The binder covers a patch of the target where strands meet loops: greasy side chains and exposed backbone, with an acidic residue near the middle. The target is a CHRD domain-containing protein from Bacteroidota, and the binder is a nanobody. Structures and outcomes alike are computer predictions, not measurements, and whether any of these designs really binds is unknown.

Target: MKKYLRNILILIALVTAVSCEQETLDPITTAAPGGGTLSNYVAYSVDSITGQQTNVHGRVVFWKDNLSRTLVQVSLYNTVADTFHPAFFVEGAIGSGAGMLTELHMIDGNKGELGTNKFFVITDTEYFDTITEKDMHIAIYLSASDNTIVSAGNLGANASPVDQSN

Starting nanobody: QVQLQESGGGLVQAGGSLRLSCAASGTIFRIDSMGWYRQAPGKEREFVATITSDRFTLYADSVKGRFTISRDNAKNTVYLQMNSLKPEDTAVYYCAVLVRLDEETLDVEVYWGQGTQVTVSS

The two are predicted to dock like this:
């Protein structure tokens, strides 16, 4: 009886460990378009929308490359298969009505861009160093034909950066 | 460097229609999103509609089903077809265009039109 209970507890722990690992995103350290390994970053959570079934969530990571460009990486869990999610930086905190600031690349719903080297490139060499002062948020939409917001996150002046695992 | 020319506003009876146009000209490498915002007296500016470079469309809930946004990329022009107009649609309408000026930088700048008045009488 003790042996079976210990084995059951080990199996339960393994399942929970796998589930926890699935909920975290590790930074992708890859060669930047300008060369070099990406190590200098600021990251923010992108959260699911309360009351939505999809539970799309993840992070946006701003990387500074060796040319002082900013590479924007959006990585999401629970994205919708066989669709592309429109994504934008929007002025103000979530719930404002101000204006679109940046049209990001669409997020491939089959993988949520997890484990990819897809970056939106900002060449303004002052952008990275001012990220924490920017009054904006990110909004992720369901599809090109349905403008339901499935994930969002406050950025810059509207949130504290989050730590990423090595 | 980029100029926006808005047109199509005016006075219209409730239930009527208007079509707004906004043409972008100047030094432009690429236009990303084009969209419409509105501001009524004493209110904050509010989002109305946007259309992306890939023709993804977004609408405010208050206009969904009544307004249609479209774009003509050959003319760098965005349109807003406004049907079934209501007195609460009365506002100054502004176009906003996200522009990349230079192929090398790829940075996006936001340009705003001067606004066109839409007045819907009851």
């Amino acid at each position: 009886m003790k042996k079976y209970l210990r084995n059951i507890l080990i199996l339960i722990a393994l399942v929970t460990a796998v589930s926890c690992e699935q909920e975290t995103l590790d930074p992708i350290t890859t060669a930047a378009p300008g060369g070099g390994t990406l190590s200098n970053y600021v990251a923010y959570s992108v959260d699911s929308i309360t009351g939505q079934q999809t539970n799309v969530h993840g992070r946006v990571v701003f990387w500074k490359d060796n040319l002082s460009r900013t590479l924007v990486q959006v990585s999401l869990y629970n994205t919708v298969a066989d669709t592309f999610h429109p994504a934008f930086f929007v002025e103000g905190a979530i719930g404002s009505g101000a204006g679109m600031l940046t049209e990001l690349h669409m997020i491939d719903g089959n993988k949520g861009e997890l484990g990819t080297n897809k970056f939106f490139v900002i060449t303004d060499t002052e952008y990275f160093d001012t990220i924490t002062e920017k009054d904006m948020h990110i909004a992720i939409y369901l599809s090109a034909s349905d403008n339901t917001i499935v994930s969002a996150g406050n950025l810059g002046a509207n949130a504290s950066p989050v730590d990423q695992s090595n | 460097q980029v100029q926006l020319q808005e047109s199509g506003g005016g006075l219209v009876q409730a239930g009527g229609s208007l079509r707004l146009s906004c043409a972008a000209s100047g030094t432009i490498f690429r236009i990303d999103s084009m969209g419409w915002y509105r501001q009524a007296p004493g209110k904050e500016r509010e989002f109305v509609a946007t259309i992306t470079s890939d023709r993804f469309t977004l609408y405010a809930d208050s206009v969904k089903g009544r307004f249609t946004i479209s774009r003509d990329n050959a003319k760098n022009t965005v349109y807003l077809q406004m049907n079934s107009l209501k007195p609460e649609d009365t506002a100054v309408y502004y176009c906003a265009v996200l522009v990349r000026l230079d192929e090398e930088t790829l940075d996006v700048e936001v340009y705003w039109g001067q606004g066109t008045q839409v007045t819907v009488s009851s």

Numbers count straight along each chain, so the nanobody's do not follow antibody schemes. In the starting model, the first binding loop (CDR1) places D32 and S33 at the target's acidic E103. The second (CDR2) lays F56 across the target's P86, F88, Y141, A144 and N147, with L58 beside it. In the third (CDR3), L98 sits on the target's M100, L101 and T102, while D107 hydrogen-bonds to the target's T123 and to the backbone of T123 and D124. The starting nanobody is the first running best.

D32S+L98I is far inferior to the running best by the score. D32 had packed against the target's E103 despite the like charge, and L98 had covered M100, L101 and T102. With both substitutions, the model finds no placement it trusts for either residue. The pair cannot show which change matters, and the running best stands.

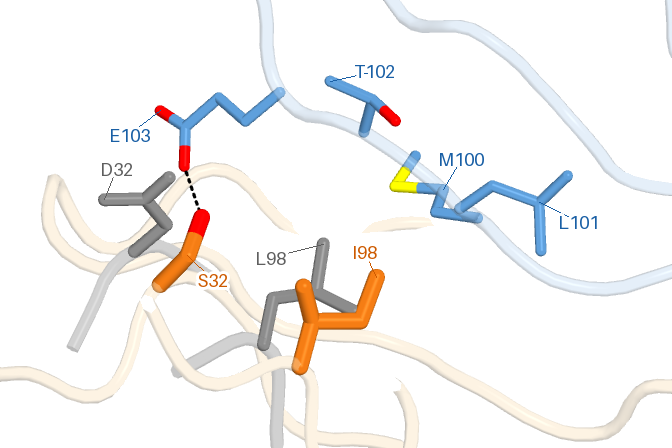
D32S+L98I beside the target's M100, L101, T102 and E103, with the old side chains in gray, the new ones in orange and the target's residues in blue. Throughout, dashed lines are the polar contacts of just the one model drawn; the text follows the consensus of the predictions, so the two can differ.

T52S strongly increases predicted affinity and becomes the running best. The CDR2 threonine had touched the target's F88 and E103; the serine keeps only F88. A lost contact does not explain a gain, though the smaller side chain may simply fit this spot more easily.

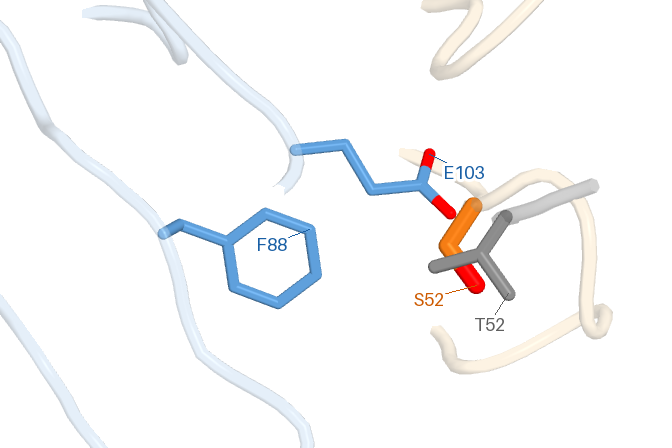
T52S in CDR2, near the target's F88 and E103.

F56L+T57V underperforms the running best in silico. L56 keeps all of F56's neighbors on the target, and V57 gains a backbone hydrogen bond to N147. Elsewhere, the binder's Y37 loses its hydrogen bond to the backbone of the target's M100. Leucine has no aromatic ring, which may cost something at position 56, but the pair leaves that unproven. Neither substitution is kept.

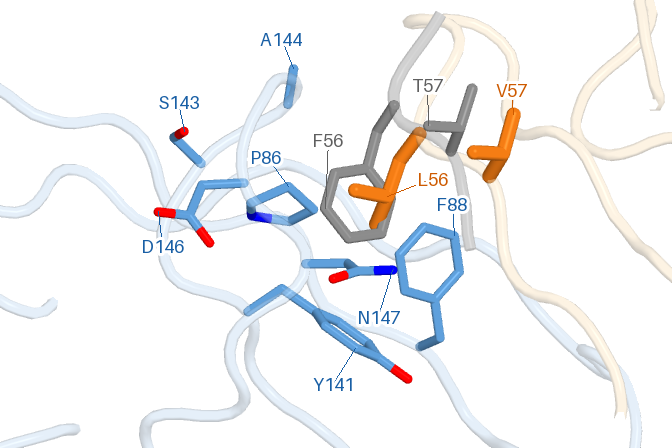
F56L+T57V in CDR2, with the target's P86, F88, Y141, S143, A144, D146 and N147.

With S53N+D107P, predicted affinity decreases sharply, so the running best is unchanged. S53 had hydrogen-bonded to the target's E103, partly through its own backbone; N53 makes no lasting contact. P107 lies against the target's P33 and V121 in a different overall pose. A likely factor is that proline's side chain cannot replace the hydrogen bonds D107 made to T123 and D124.

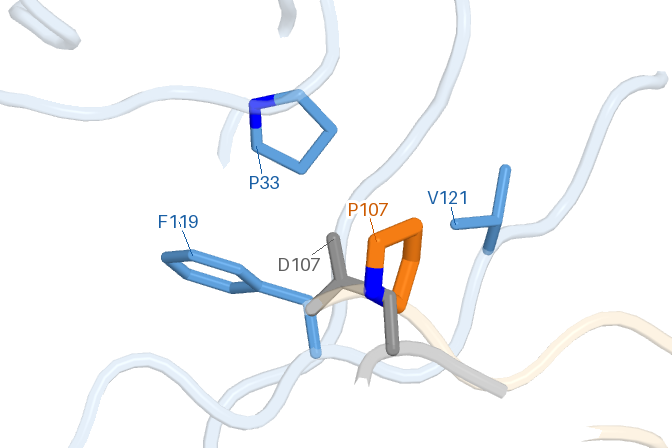
D107P in CDR3, with the target's P33, F119 and V121.

D32N, alone, is far inferior by the score and is dropped. The binder shifts, and N32 only grazes the target's E23 and E103. Asparagine is close to aspartate in size and removes the like charge facing E103, so a gain might have been expected. The contacts do not explain why the acid is preferred.

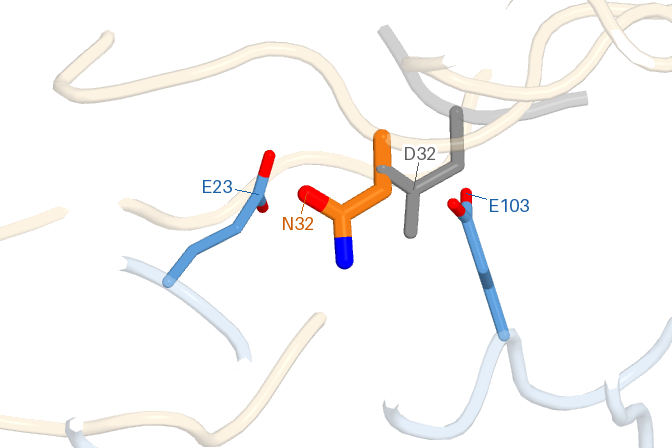
D32N in CDR1, with the target's E23 and E103.

L58Y also underperforms by a wide margin in silico, and L58 stays. That leucine had nestled against the target's M100, Y141 and N147; for the tyrosine, no reliable position emerges. Its greater bulk may be hard to fit here.

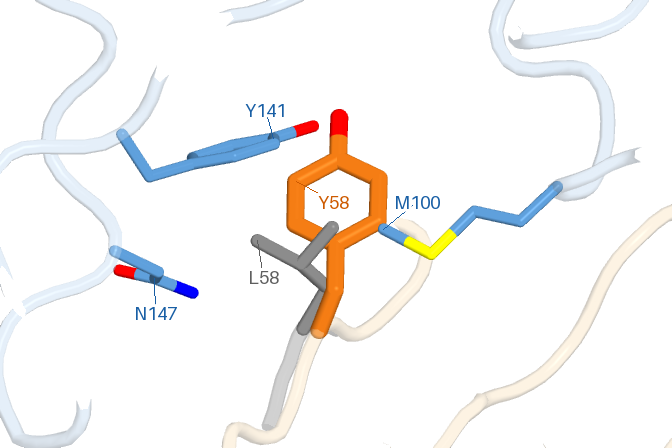
L58Y in CDR2, with the target's M100, Y141 and N147.

L58T lowers predicted affinity too, though less severely, and is not carried forward. The pose moves, and T58 retains only the target's Y141, giving up M100 and N147. A shorter, more polar side chain probably offers these neighbors less greasy surface.

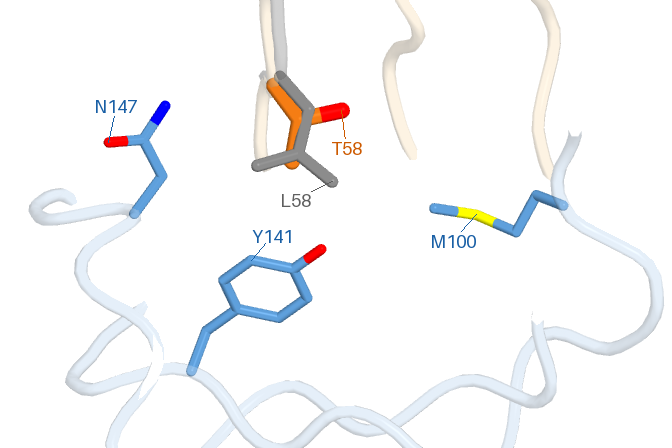
L58T in CDR2, with the target's M100, Y141 and N147.

L98I leaves predicted affinity about the same, so the running best keeps its leucine. I98 still rests on the target's M100 and adds L101. The two side chains are equal in size and similarly greasy, which fits the lack of change.

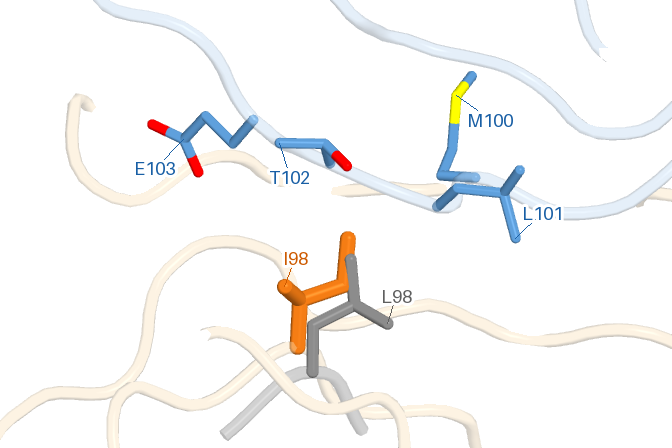
L98I in CDR3, with the target's M100, L101, T102 and E103.

F56Y+T57I is far inferior to the running best by the score and is set aside. F56 had covered the target's P86, F88, Y141, A144 and N147, while T57 scarcely met N147. Neither replacement can be placed with confidence. Tyrosine keeps the ring but adds a polar hydroxyl, which may suit this largely greasy area less well; the effect of T57I cannot be separated.

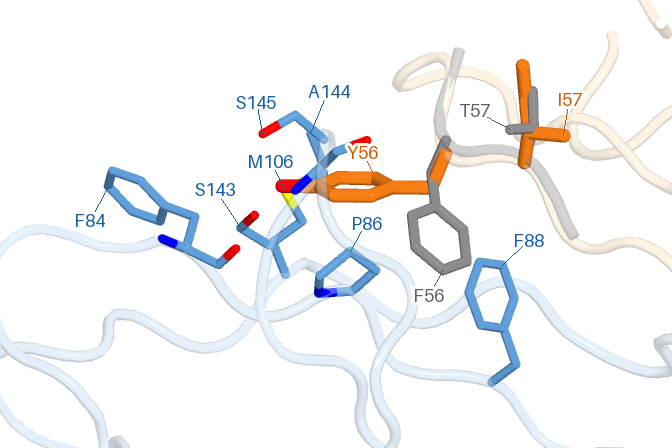
F56Y+T57I in CDR2, with the target's F84, P86, F88, M106, S143, A144 and S145.

T105Y+V108T outperforms the running best in silico, and both substitutions are carried forward. T105 had made a backbone hydrogen bond to the target's T123; Y105 lies against that residue instead. Position 108 only brushes the target's L101 before and after. The unchanged T57 gains a backbone hydrogen bond to N147. These changes do not reveal which substitution helps.

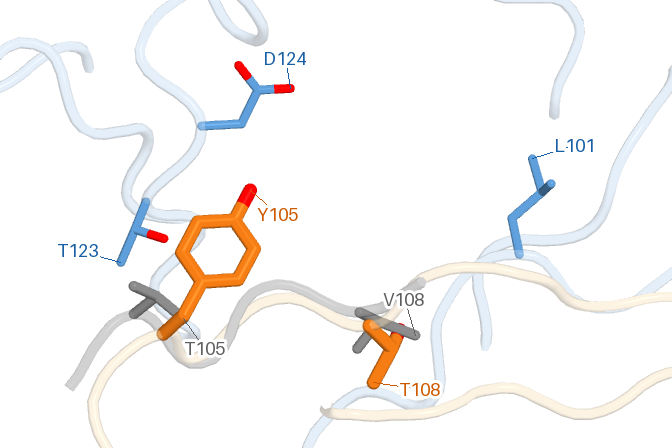
T105Y+V108T in CDR3, with the target's L101, T123 and D124.

L98Y+D107H brings a steep drop in predicted affinity, and the running best stays. The binder shifts: Y98 leaves the target's M100 and T102 for F120, and H107 meets V121. Gone are D107's hydrogen bonds to T123 and D124, along with S33's backbone hydrogen bond to E103. Losing the acid at 107 may contribute, but the larger, more polar side chain at 98 is an equally open suspect.

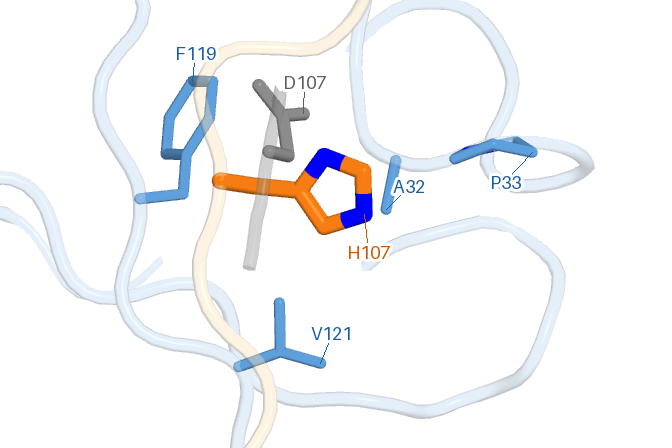
D107H in CDR3, with the target's A32, P33, F119 and V121.

S53R+L58T is far inferior by the score, and neither substitution is kept. Arginine's positive charge might be expected to attract the target's E103, yet R53 barely reaches it, and the hydrogen bonds of S53 are lost. T58 again keeps Y141 but not N147, in a shifted pose. Arginine's length may make it awkward where a small serine sat.

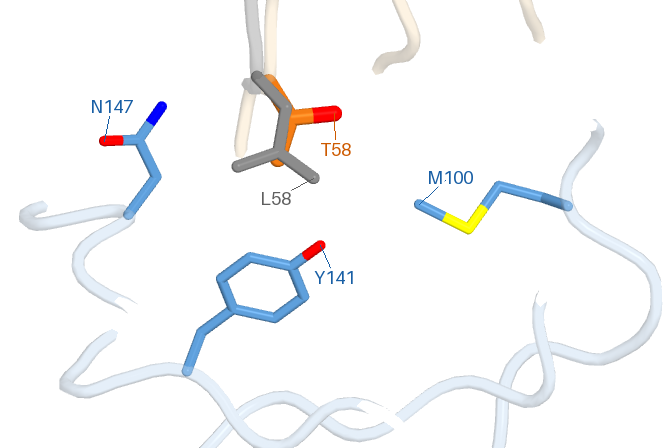
L58T in CDR2, with the target's M100, Y141 and N147.

L58I+D107W underperforms the running best by a large margin in silico, so both original residues remain. I58 holds on to the target's Y141 but loses N147. W107 packs against D124 as the pose shifts, without the hydrogen bonds D107 made there and at T123. Bulky tryptophan is a poor stand-in for a small acid, a plausible but unisolated cause.

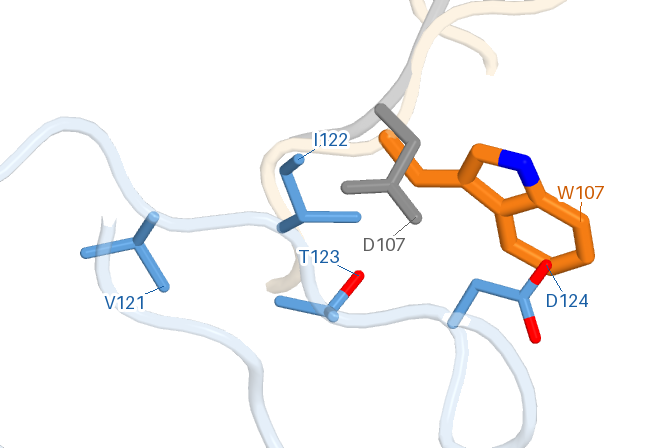
D107W in CDR3, with the target's V121, I122, T123 and D124.

S33V+F56W sharply decreases predicted affinity and is discarded. V33 trades hydrogen bonds with the target's E103 for packing on M100. W56 keeps every neighbor of F56 and adds S143, but the binder moves and L58 loses N147. Valine's side chain cannot hydrogen-bond, and tryptophan may be too large; the two effects remain tangled.

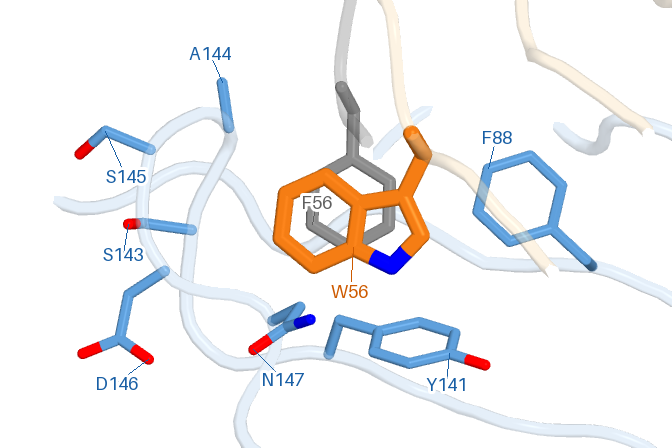
F56W in CDR2, with the target's F88, Y141, S143, A144, S145, D146 and N147.

D102Y+Y105T is superior to the running best by the score and replaces it. D102 had no lasting contact; Y102 lightly touches the target's T123. Position 105 returns to its starting threonine and still packs on T123, while V108T is retained. The contacts change too little to explain the gain or assign it to either substitution.

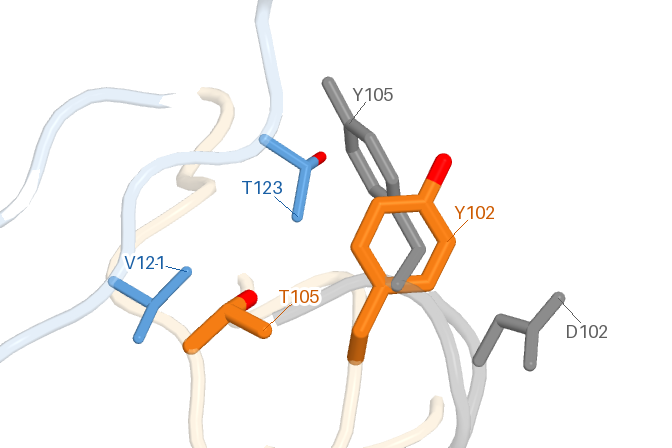
D102Y+Y105T in CDR3, with the target's V121 and T123.

F56I+Y102T is far inferior by the score, leaving the running best in place. I56 keeps F56's neighbors and adds the target's M100, but L58 loses N147 and L98 loses M100. T102 has no steady contact. The missing aromatic ring at 56 may matter more than the number of neighbors, although Y102T could also contribute.

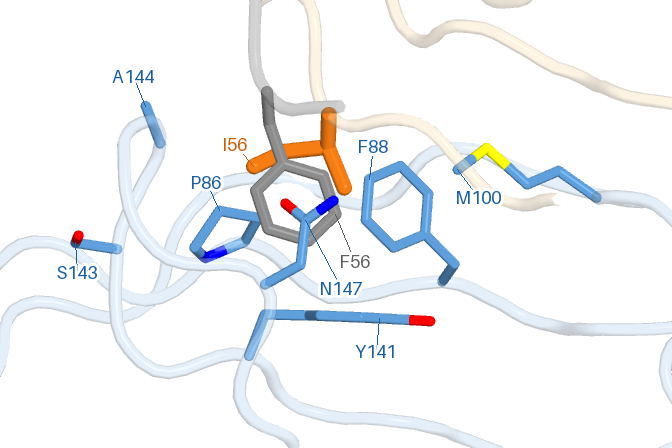
F56I in CDR2, with the target's P86, F88, M100, Y141, S143, A144 and N147.

D54N+T108K lowers predicted affinity by a wide margin and is not adopted. N54 only skims the target's E103 and M106, where D54 had packed on M106 near the like charge of E103. K108 gains a hydrogen bond to T102, but the pose shifts and S33 loses its hydrogen bonds to E103. One new polar contact evidently does not compensate in the model; the pair hides which substitution does the harm.

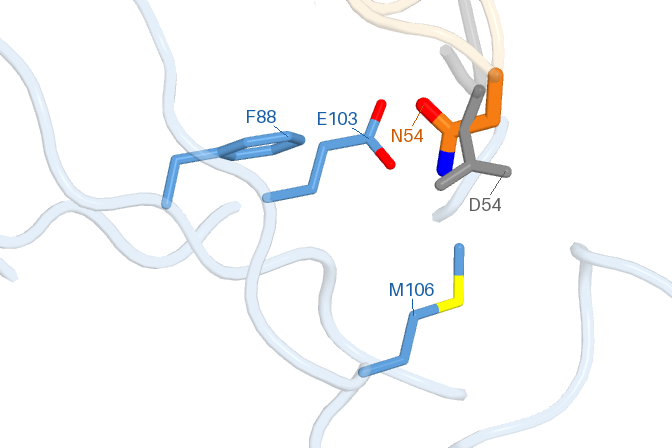
D54N in CDR2, with the target's F88, E103 and M106.

The overall best is therefore the design carrying T52S, D102Y and V108T, with a predicted affinity far above the starting nanobody's.

Best design: QVQLQESGGGLVQAGGSLRLSCAASGTIFRIDSMGWYRQAPGKEREFVATISSDRFTLYADSVKGRFTISRDNAKNTVYLQMNSLKPEDTAVYYCAVLVRLYEETLDTEVYWGQGTQVTVSS

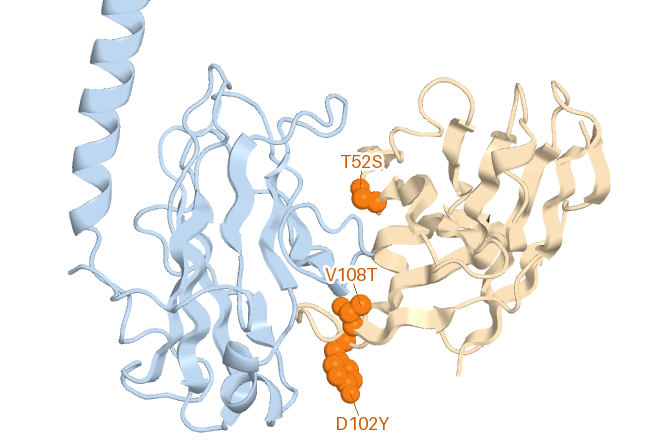
The whole complex, with the target in pale blue, the nanobody in pale orange and the side chains that differ from the start as orange spheres.

For this target, the predictions favor a binder that keeps a few anchors and adjusts the residues around them. At 56, phenylalanine is favored: leucine, isoleucine, tyrosine and tryptophan all come with losses, even where the neighbors are kept, though always alongside another substitution. At 58, leucine is favored over threonine and tyrosine, each tested alone; isoleucine was tried only in a losing pair. At 98, a greasy side chain of leucine's size seems enough, since isoleucine alone changes little.

Around the target's E103, the predictions favor D32, although its charge matches and the contacts do not say why. They also favor small S33 and S53, which can hydrogen-bond there, and a small serine at 52. D54 is best left alone until asparagine is tested by itself. At 107, an acid that hydrogen-bonds to the target's T123 and D124 looks valuable: proline, histidine and tryptophan all appear in losing pairs.

Positions 102, 105 and 108 have more freedom. Tyrosine at 102 and threonine at 108 belong to the best design, but their separate contributions are unresolved. Above all, the predictions advise against judging a substitution by added contacts alone: several losing designs gain some, while T52S gives one up and scores far better.